User: A tryptophan sits on a strand of my target, a HicB family protein from Coriobacteriia, in a site that runs across to a helix. How does my nanobody meet this surface?

Target sequence: MSKYTAKVQKADGWWVIEVPEIGYCTQARNYSELNTMTRDLIKITTDDEDIDVAYEYDLPSEVAEAVELKRQAAELEARAMRTQGIAAKKLHDMGVSLRDIGALLGISHQRAHQLVKAR

Starting nanobody: QVQLQESGGGLVQPGGSLRLSCAASGSSFRLSNMGWYRQVPGKERELVATITFAGRTDFADSARGRFTISRGNAKNTVYLQMNNLKPEDTAVYYCWSFYAGRRLTETWGQGTQVTVSS

Computed backbone of the complex, before any changes:
Amino acid sequence: MSKYTAKVQKADGWWVIEVPEIGYCTQARNYSELNTMTRDLIKITTDDEDIDVAYEYDLPSEVAEAVELKRQAAELEARAMRTQGIAAKKLHDMGVSLRDIGALLGISHQRAHQLVKAR
Amino acid sequence: QVQLQESGGGLVQPGGSLRLSCAASGSSFRLSNMGWYRQVPGKERELVATITFAGRTDFADSARGRFTISRGNAKNTVYLQMNNLKPEDTAVYYCWSFYAGRRLTETWGQGTQVTVSS
């Protein structure tokens, strides 16, 4: 997994993103677009899709910490959901009941059923 | 540096359609975010639609569902297809470019008049 740095600042009505490792910049109109724009820039310039981006915000330290912690929590939750789905399907292929899958993964029987059925 | 030339404006009846084109020349079009703004005399320019270098689009509420934006990277051109035009769409339409590469450069076209009138 290749590591990149996104240096982020607010300037002239835009969110400005610098990625020093590739020597390119881009911008986003909205904060919510930062991750998408950063990843798009790295993909088009490097053709690398297995990337890890660390964000550095030119904002007050309290704001920067809050924003980064929230972003990291969202990424971890997404990874947990993908991993949990894989685990549920694997346990089901081993013949483990939906009830026992739920107990083992710490989710409801109904949620285990959804994960096993999802494509 | 990107240089922008708009075309396709004109007079059209309500309910009609126009297709605006913006030809980009000079610097790298591939890494440019592009878009269209419009301005009515006495008011500030307002966003109409944008398209990123990766092809992601966004629209102002007034344009959503009626306008389409696309880019032809082979011709370094951005298109705004405007359907179901209304008198309130009358404005000067400006092509806009924001270069997303080694430096950030904002560029505006000179504008093209769109008039929607019976």
């Amino acid at each position: 997994m290749s590591k990149y740095t996104a240096k982020v600042q607010k300037a002239d009505g835009w969110w400005v993103i610098e990625v020093p490792e590739i020597g390119y910049c881009t911008q986003a109109r909205n904060y919510s677009e930062l991750n998408t724009m950063t990843r798009d820039l790295i993909k088009i310039t490097t053709d690398d899709e297995d990337i890890d981006v660390a964000y550095e915000y030119d904002l007050p330290s309290e704001v920067a910490e809050a924003v980064e912690l929230k972003r990291q929590a969202a990424e971890l939750e997404a990874r947990a959901m993908r991993t949990q789905g894989i685990a549920a399907k694997k346990l089901h292929d081993m013949g483990v009941s939906l009830r026992d899958i739920g107990a083992l993964l710490g989710i409801s029987h109904q949620r285990a059923h959804q994960l096993v059925k999802a494509r | 540096q990107v240089q922008l030339q708009e075309s396709g404006g004109g007079l059209v009846q309500p309910g009609g359609s126009l297709r605006l084109s913006c030809a980009a020349s000079g610097s790298s079009f591939r890494l440019s975010n592009m878009g269209w703004y419009r301005q009515v005399p006495g008011k500030e320019r307002e966003l109409v639609a944008t398209i990123t270098f990766a092809g992601r689009t966004d629209f102002a509420d007034s344009a959503r569902g009626r306008f389409t934006i696309s880019r032809g990277n082979a011709k370094n051109t951005v298109y705004l297809q405007m359907n179901n035009l209304k008198p309130e769409d009358t404005a000067v339409y400006y092509c806009w470019s924001f270069y997303a590469g080694r430096r950030l450069t904002e560029t505006w076209g000179q504008g093209t008049q769109v008039t929607v009138s019976s």

Reply: Every structure and outcome here is a prediction about the interface, untested by experiment. That tryptophan, target W14, lies against binder W96. The rest of CDR3 follows the target's strands, with a backbone hydrogen bond joining binder G101 to target C25. CDR1 and CDR2 cover the helix, where binder F53 rests among mostly nonpolar side chains and binder R56 forms a salt bridge with target D40.

User: What about R56Y+F98H+A100H+R102F in the binder? Besides its salt bridge, R56 touches target T36, while in CDR3, F98, A100 and R102 meet target Q27, T26 and Y24, respectively.

Reply: This variant is strongly disfavored by the calculation. It cannot be placed reliably, so its contacts are unknown. Losing the salt bridge may contribute, but no replacement can be singled out.

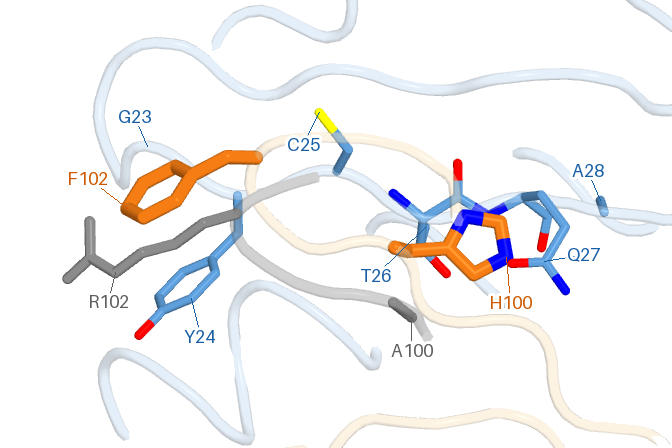
A100H and R102F are laid onto the incumbent's pose near target Y24 and T26, with old side chains gray, new ones orange and target residues blue. The close-ups each come from a single predicted structure, whose polar contacts are dashed; the text counts only contacts that most of the models share.

User: And F53T alone? In CDR2, F53 lies against target M37, D40, L41 and I44.

Reply: The calculation strongly disfavors it, and no dependable arrangement emerges. Threonine is probably too short and polar to cover the helix face as the phenyl ring does.

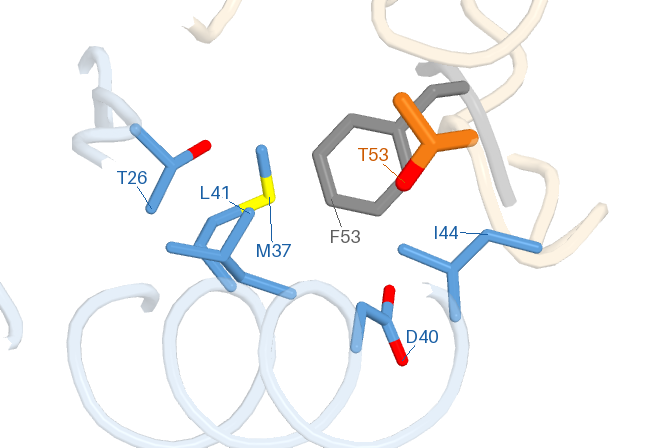
F53T is shown with target M37, D40, L41 and I44.

User: How does F53L fare on that same helix patch?

Reply: It comes out about level, so the starting design remains the incumbent. Leucine keeps target L41 and I44 but gives up M37 and D40. Binder R30 and L31 lose their packing against target I44, while binder N33 gains a hydrogen bond to target T26 and binder F98 reaches target W14. A sizeable nonpolar side chain seems sufficient here, even without a ring.

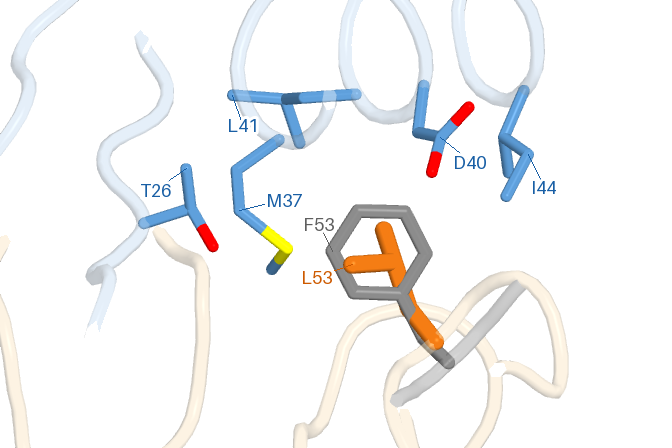
F53L appears beside target M37, L41 and I44.

User: Suppose it comes as L31P+F53L. In CDR1, L31 touches target Y24 and I44, adjoining the patch under binder F53.

Reply: That pair is disfavored, and its placement is uncertain. Since F53L alone changes little, proline is the likely cause, perhaps by constraining the loop or removing packing that the smaller L53 depends on.

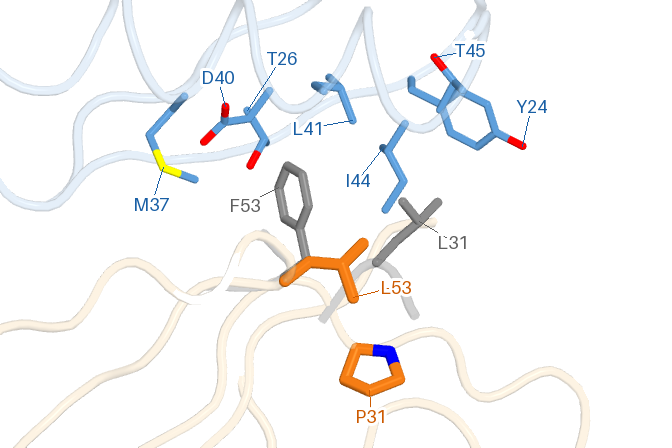
L31P and F53L are overlaid on the incumbent's pose near target Y24, L41 and I44.

User: What does N33K+W96I do? N33 in CDR1 only grazes target T26, Q27 and M37, and binder W96 leans on target W14.

Reply: It is heavily disfavored by the calculation, with no trustworthy pose to inspect. Lysine may crowd a charge into the interface, or isoleucine may leave target W14 uncovered.

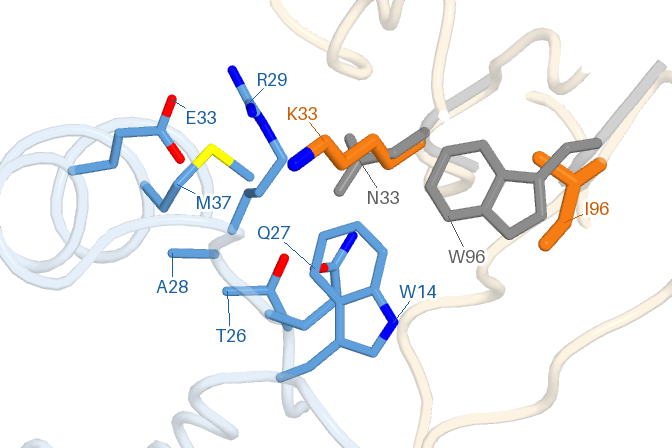
N33K and W96I are drawn with target W14, T26, Q27 and M37.

User: Consider R102G+L104V in CDR3. R102 lies along target Y24, and L104 covers target V16, C25 and T26.

Reply: The calculation disfavors this variant. Glycine merely brushes target G23 and C25, and valine skims target V16 and C25. Binder F53 also loses target M37. New contacts from binder N33, W96 and F98 apparently fail to make up for the thinner packing.

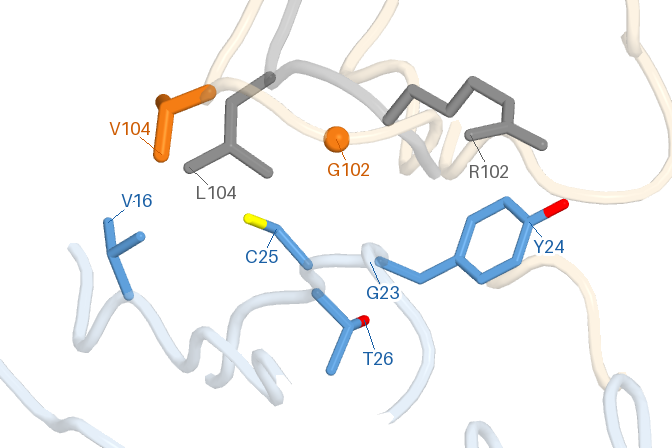
R102G and L104V are shown by target V16, Y24 and C25.

User: How about F98A+R102K, replacing the side chains against target Q27 and Y24?

Reply: This one is favored by the calculation and becomes the incumbent. Both new residues make only faint contact, A98 with target Q27 and K102 with target G23 and C25. Binder L31 gains target T45, and binder L104 trades target V16 for Q27. These contacts do not readily explain the gain, and neither replacement can take sole credit.

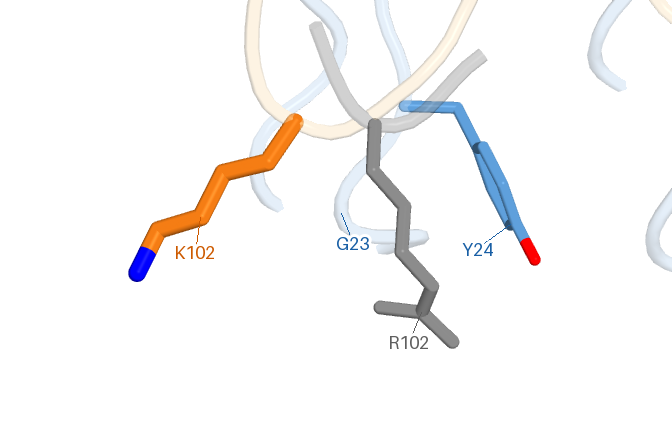
R102K is seen next to target G23 and Y24.

User: From there, what about R56H+W96T? Binder R56 still meets target T36 and D40, and binder W96 now touches target W14 and Q27.

Reply: The pair is disfavored. Histidine stays against target T36 but offers D40 a hydrogen bond in place of the salt bridge, while threonine makes no lasting contact. Either loss could matter, even though binder L104 regains target V16.

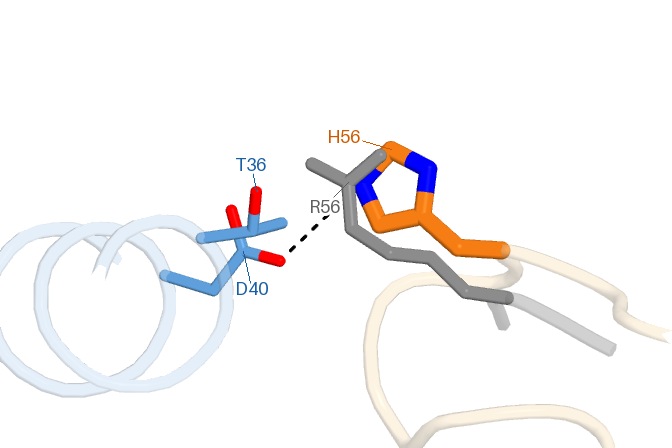
R56H is pictured with target T36 and D40.

User: And A98I, where the alanine hardly reaches target Q27?

Reply: The calculation favors it, so I98 joins K102 in the incumbent. Isoleucine settles against target W14 and Q27. Binder E106 takes over from W96 in touching target W14, and binder L104 recovers target V16. The branched nonpolar side chain probably fills space that alanine leaves open.

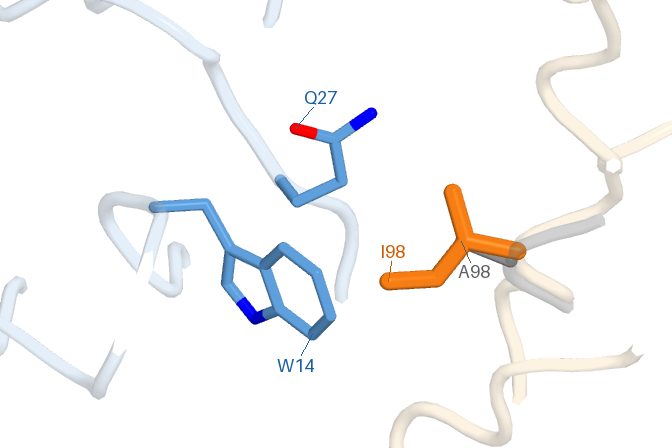
A98I is displayed beside target W14 and Q27.

User: What happens with W96S+L104Y? Binder W96 now just skims target Q27, while binder L104 sits on target V16, C25 and T26.

Reply: That is disfavored by the calculation. Serine has no stable partner, and tyrosine keeps only target V16. Binder E106 loses target W14, though binder N33 bonds to target T26. The long ring may fit these strands less snugly than leucine, but serine could share the blame.

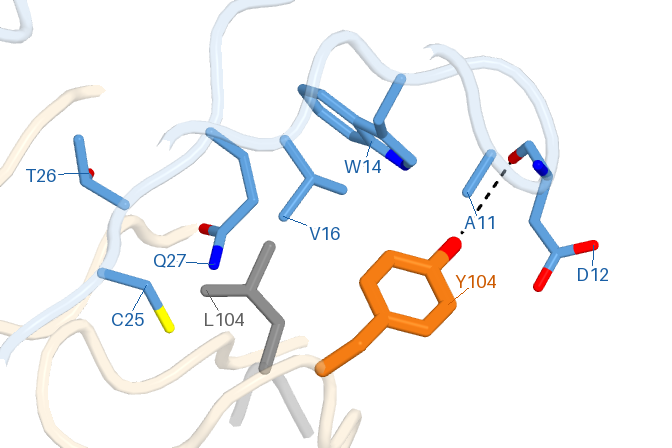
L104Y appears with target W14, V16, C25 and T26.

User: Take N33D+I98L. Binder N33 lightly touches target T26, Q27 and M37, and binder I98 rests on target W14 and Q27.

Reply: The calculation disfavors the combination. Aspartate hydrogen bonds to target Q27, but leucine touches Q27 without W14, and binder F53 loses target M37. The new bond may not repay the lost packing or the cost of partly burying a charge.

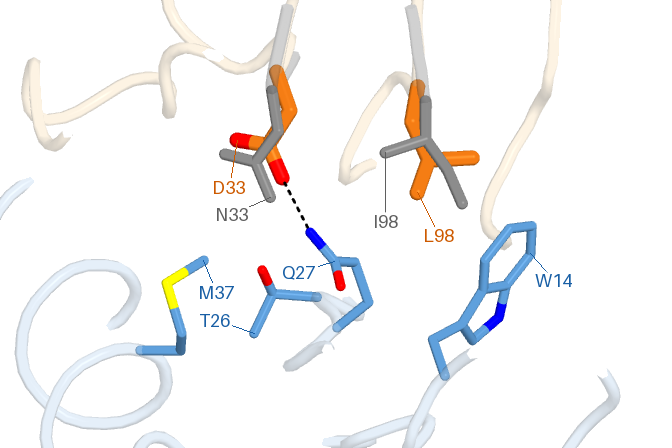
N33D and I98L are drawn near target W14, Q27 and M37.

User: What of R56L+L104V? The arginine engages target T36 and D40, and the leucine target V16, C25 and T26.

Reply: It is strongly disfavored, and the model settles on no reliable placement. Leucine cannot pair with the charge of target D40, and valine has less reach, so helix and strand contacts may suffer together.

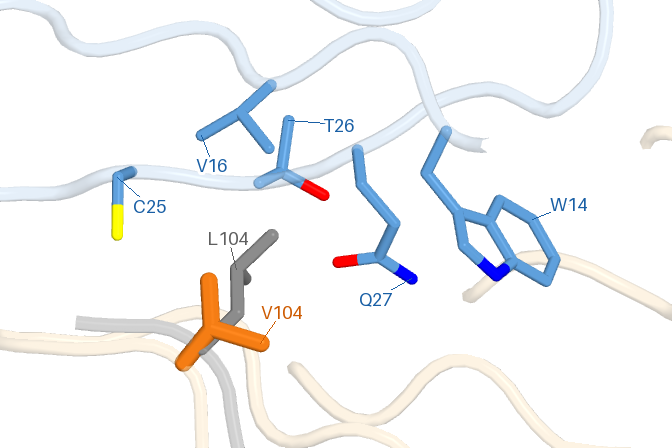
L104V is shown alongside target V16, C25 and T26.

User: How does N33L+I98W+A100M+G101V compare? Binder N33 grazes target T26, Q27 and M37, and I98 meets target W14 and Q27. Binder A100 touches target T26, and G101 bonds to the backbone of target C25.

Reply: The calculation disfavors it by a wide margin, leaving the geometry unresolved. The added bulk may overfill the interface, and valine may distort the backbone pairing that glycine allows.

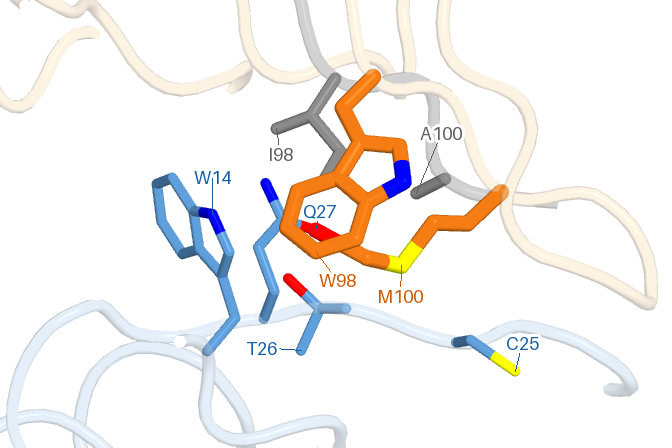
I98W and A100M are pictured by target W14, T26 and Q27.

User: And G55D+W96L+Y99D+A100G? G55 in CDR2 and Y99 in CDR3 have no persistent contact, W96 brushes target Q27, and A100 lies against target T26.

Reply: This variant is favored by the calculation, and all four replacements enter the incumbent. Binder D55, L96 and D99 make no steady contact, and G100 only skims target C25. Elsewhere, binder L31 gains target L41 and binder N33 hydrogen bonds to target T26. The benefit may be indirect, through how the loops settle, and cannot be assigned to one replacement.

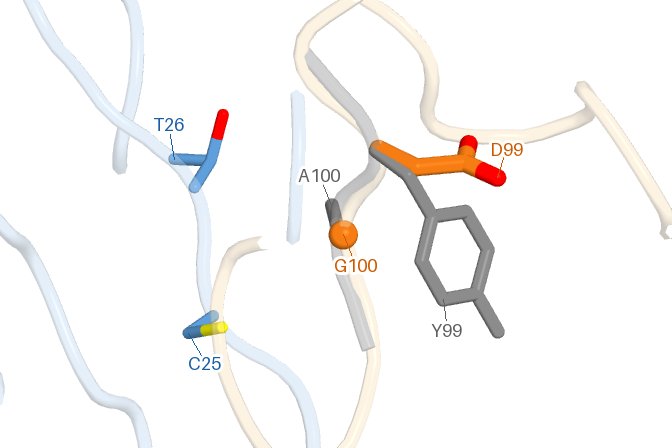
Y99D and A100G are seen with target C25 and T26.

User: What does T50H do in CDR2, where threonine scarcely reaches target R29?

Reply: The calculation is about indifferent, and the incumbent stays. Histidine does rest against target R29, but extra contact with that flexible loop residue seems to add little.

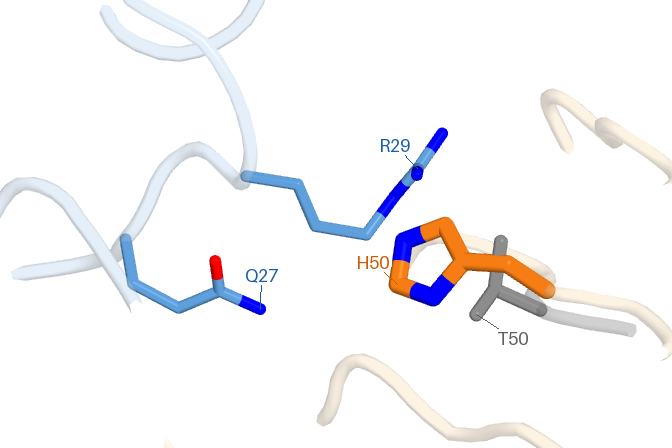
T50H appears near target Q27 and R29.

User: How about R56E+L104I? Binder R56 touches target T36 and pairs with D40, while binder L104 now spans target V16, C25, T26 and Q27.

Reply: It is strongly disfavored by the calculation. Isoleucine keeps the same partners. Glutamate touches target E33 and hydrogen bonds to T36, but the salt bridge is gone. Among other shifts, binder R30 loses its bond to the backbone of target I44, while binder G100 gains one to target Y24. Placing a negative charge near target E33 and D40 is the likeliest problem, although that replacement is not isolated.

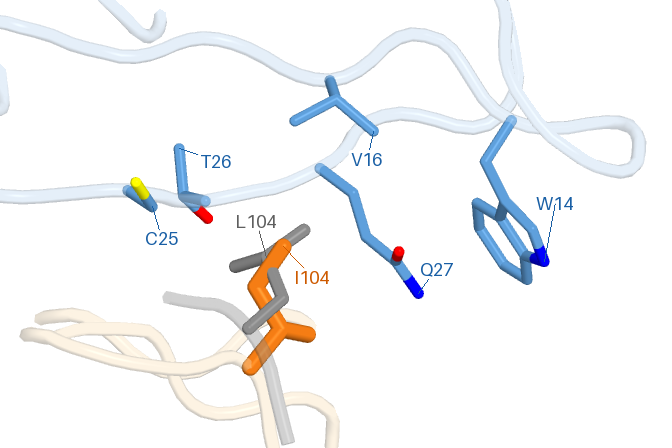
L104I is displayed with target V16, C25, T26 and Q27.

User: Consider L31V+T50Q+R103Y+E106Y. Binder L31 touches target Y24, L41 and T45, and E106 meets target W14. Binder T50 and R103 graze target R29 and C25, respectively.

Reply: It is neither favored nor disfavored, so nothing carries forward. Valine keeps target Y24 and L41 but drops T45, glutamine leans on target R29, and the tyrosines keep their predecessors' partners. Small gains and losses may cancel.

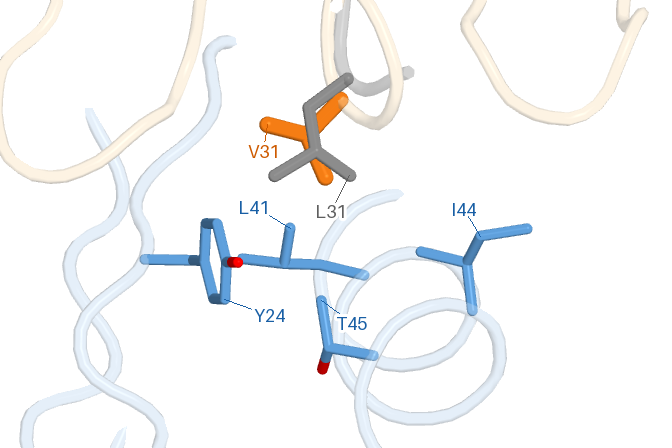
L31V is drawn among target Y24, L41, I44 and T45.

User: And I98L+K102R? Binder I98 lies on target W14 and Q27, and binder K102 brushes target G23 and C25.

Reply: The result is roughly a tie, leaving the incumbent in place. Both new residues keep those partners, though binder E106 loses target W14. Leucine thus seems acceptable here, which points to N33D as the trouble in N33D+I98L, albeit in a different background.

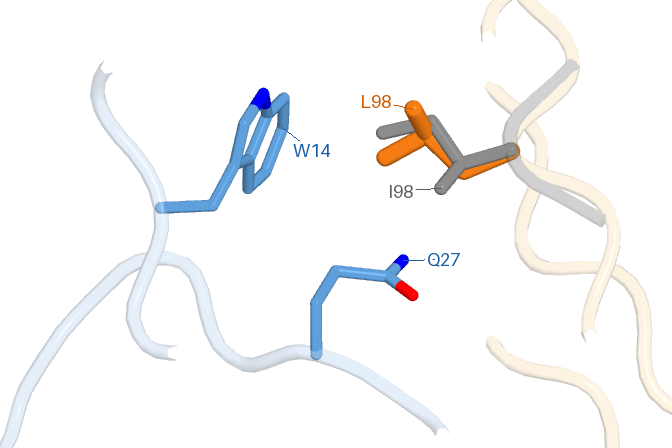
I98L is shown against target W14 and Q27.

User: Which design comes out best overall, and what does this target want from a binder?

Reply: The incumbent carries G55D+W96L+F98I+Y99D+A100G+R102K. The calculation strongly favors it over the start, and its predicted interface is moderately confident.

Its sequence: QVQLQESGGGLVQPGGSLRLSCAASGSSFRLSNMGWYRQVPGKERELVATITFADRTDFADSARGRFTISRGNAKNTVYLQMNNLKPEDTAVYYCLSIDGGKRLTETWGQGTQVTVSS

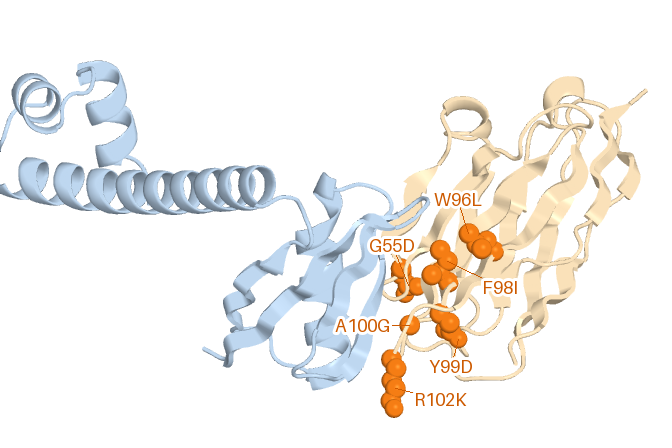
The whole final complex has the target in pale blue and the binder in pale orange, with side chains that differ from the start as orange spheres.

On the helix, the predictions favor a sizeable nonpolar residue at binder position 53, phenylalanine or leucine, against target L41 and I44, and arginine at binder position 56 to pair with target D40. Binder L31 adds nonpolar contact with target Y24 and L41, while binder R30 bonds to the backbone of target I44.

On the strands, they favor isoleucine or leucine at binder position 98 against target W14 and Q27, and leucine at binder position 104 across target V16 and C25 to Q27. The best design also keeps binder G101 paired with the backbone of target C25, and a neutral N33 bonded to target T26.

The clearest thing to avoid is a small polar side chain such as threonine at binder position 53. Less certainly, because the replacements come in combinations, the predictions argue against giving the binder proline at 31, a charged or bulkier residue at 33, valine or tyrosine at 104, or a neutral or acidic residue at 56.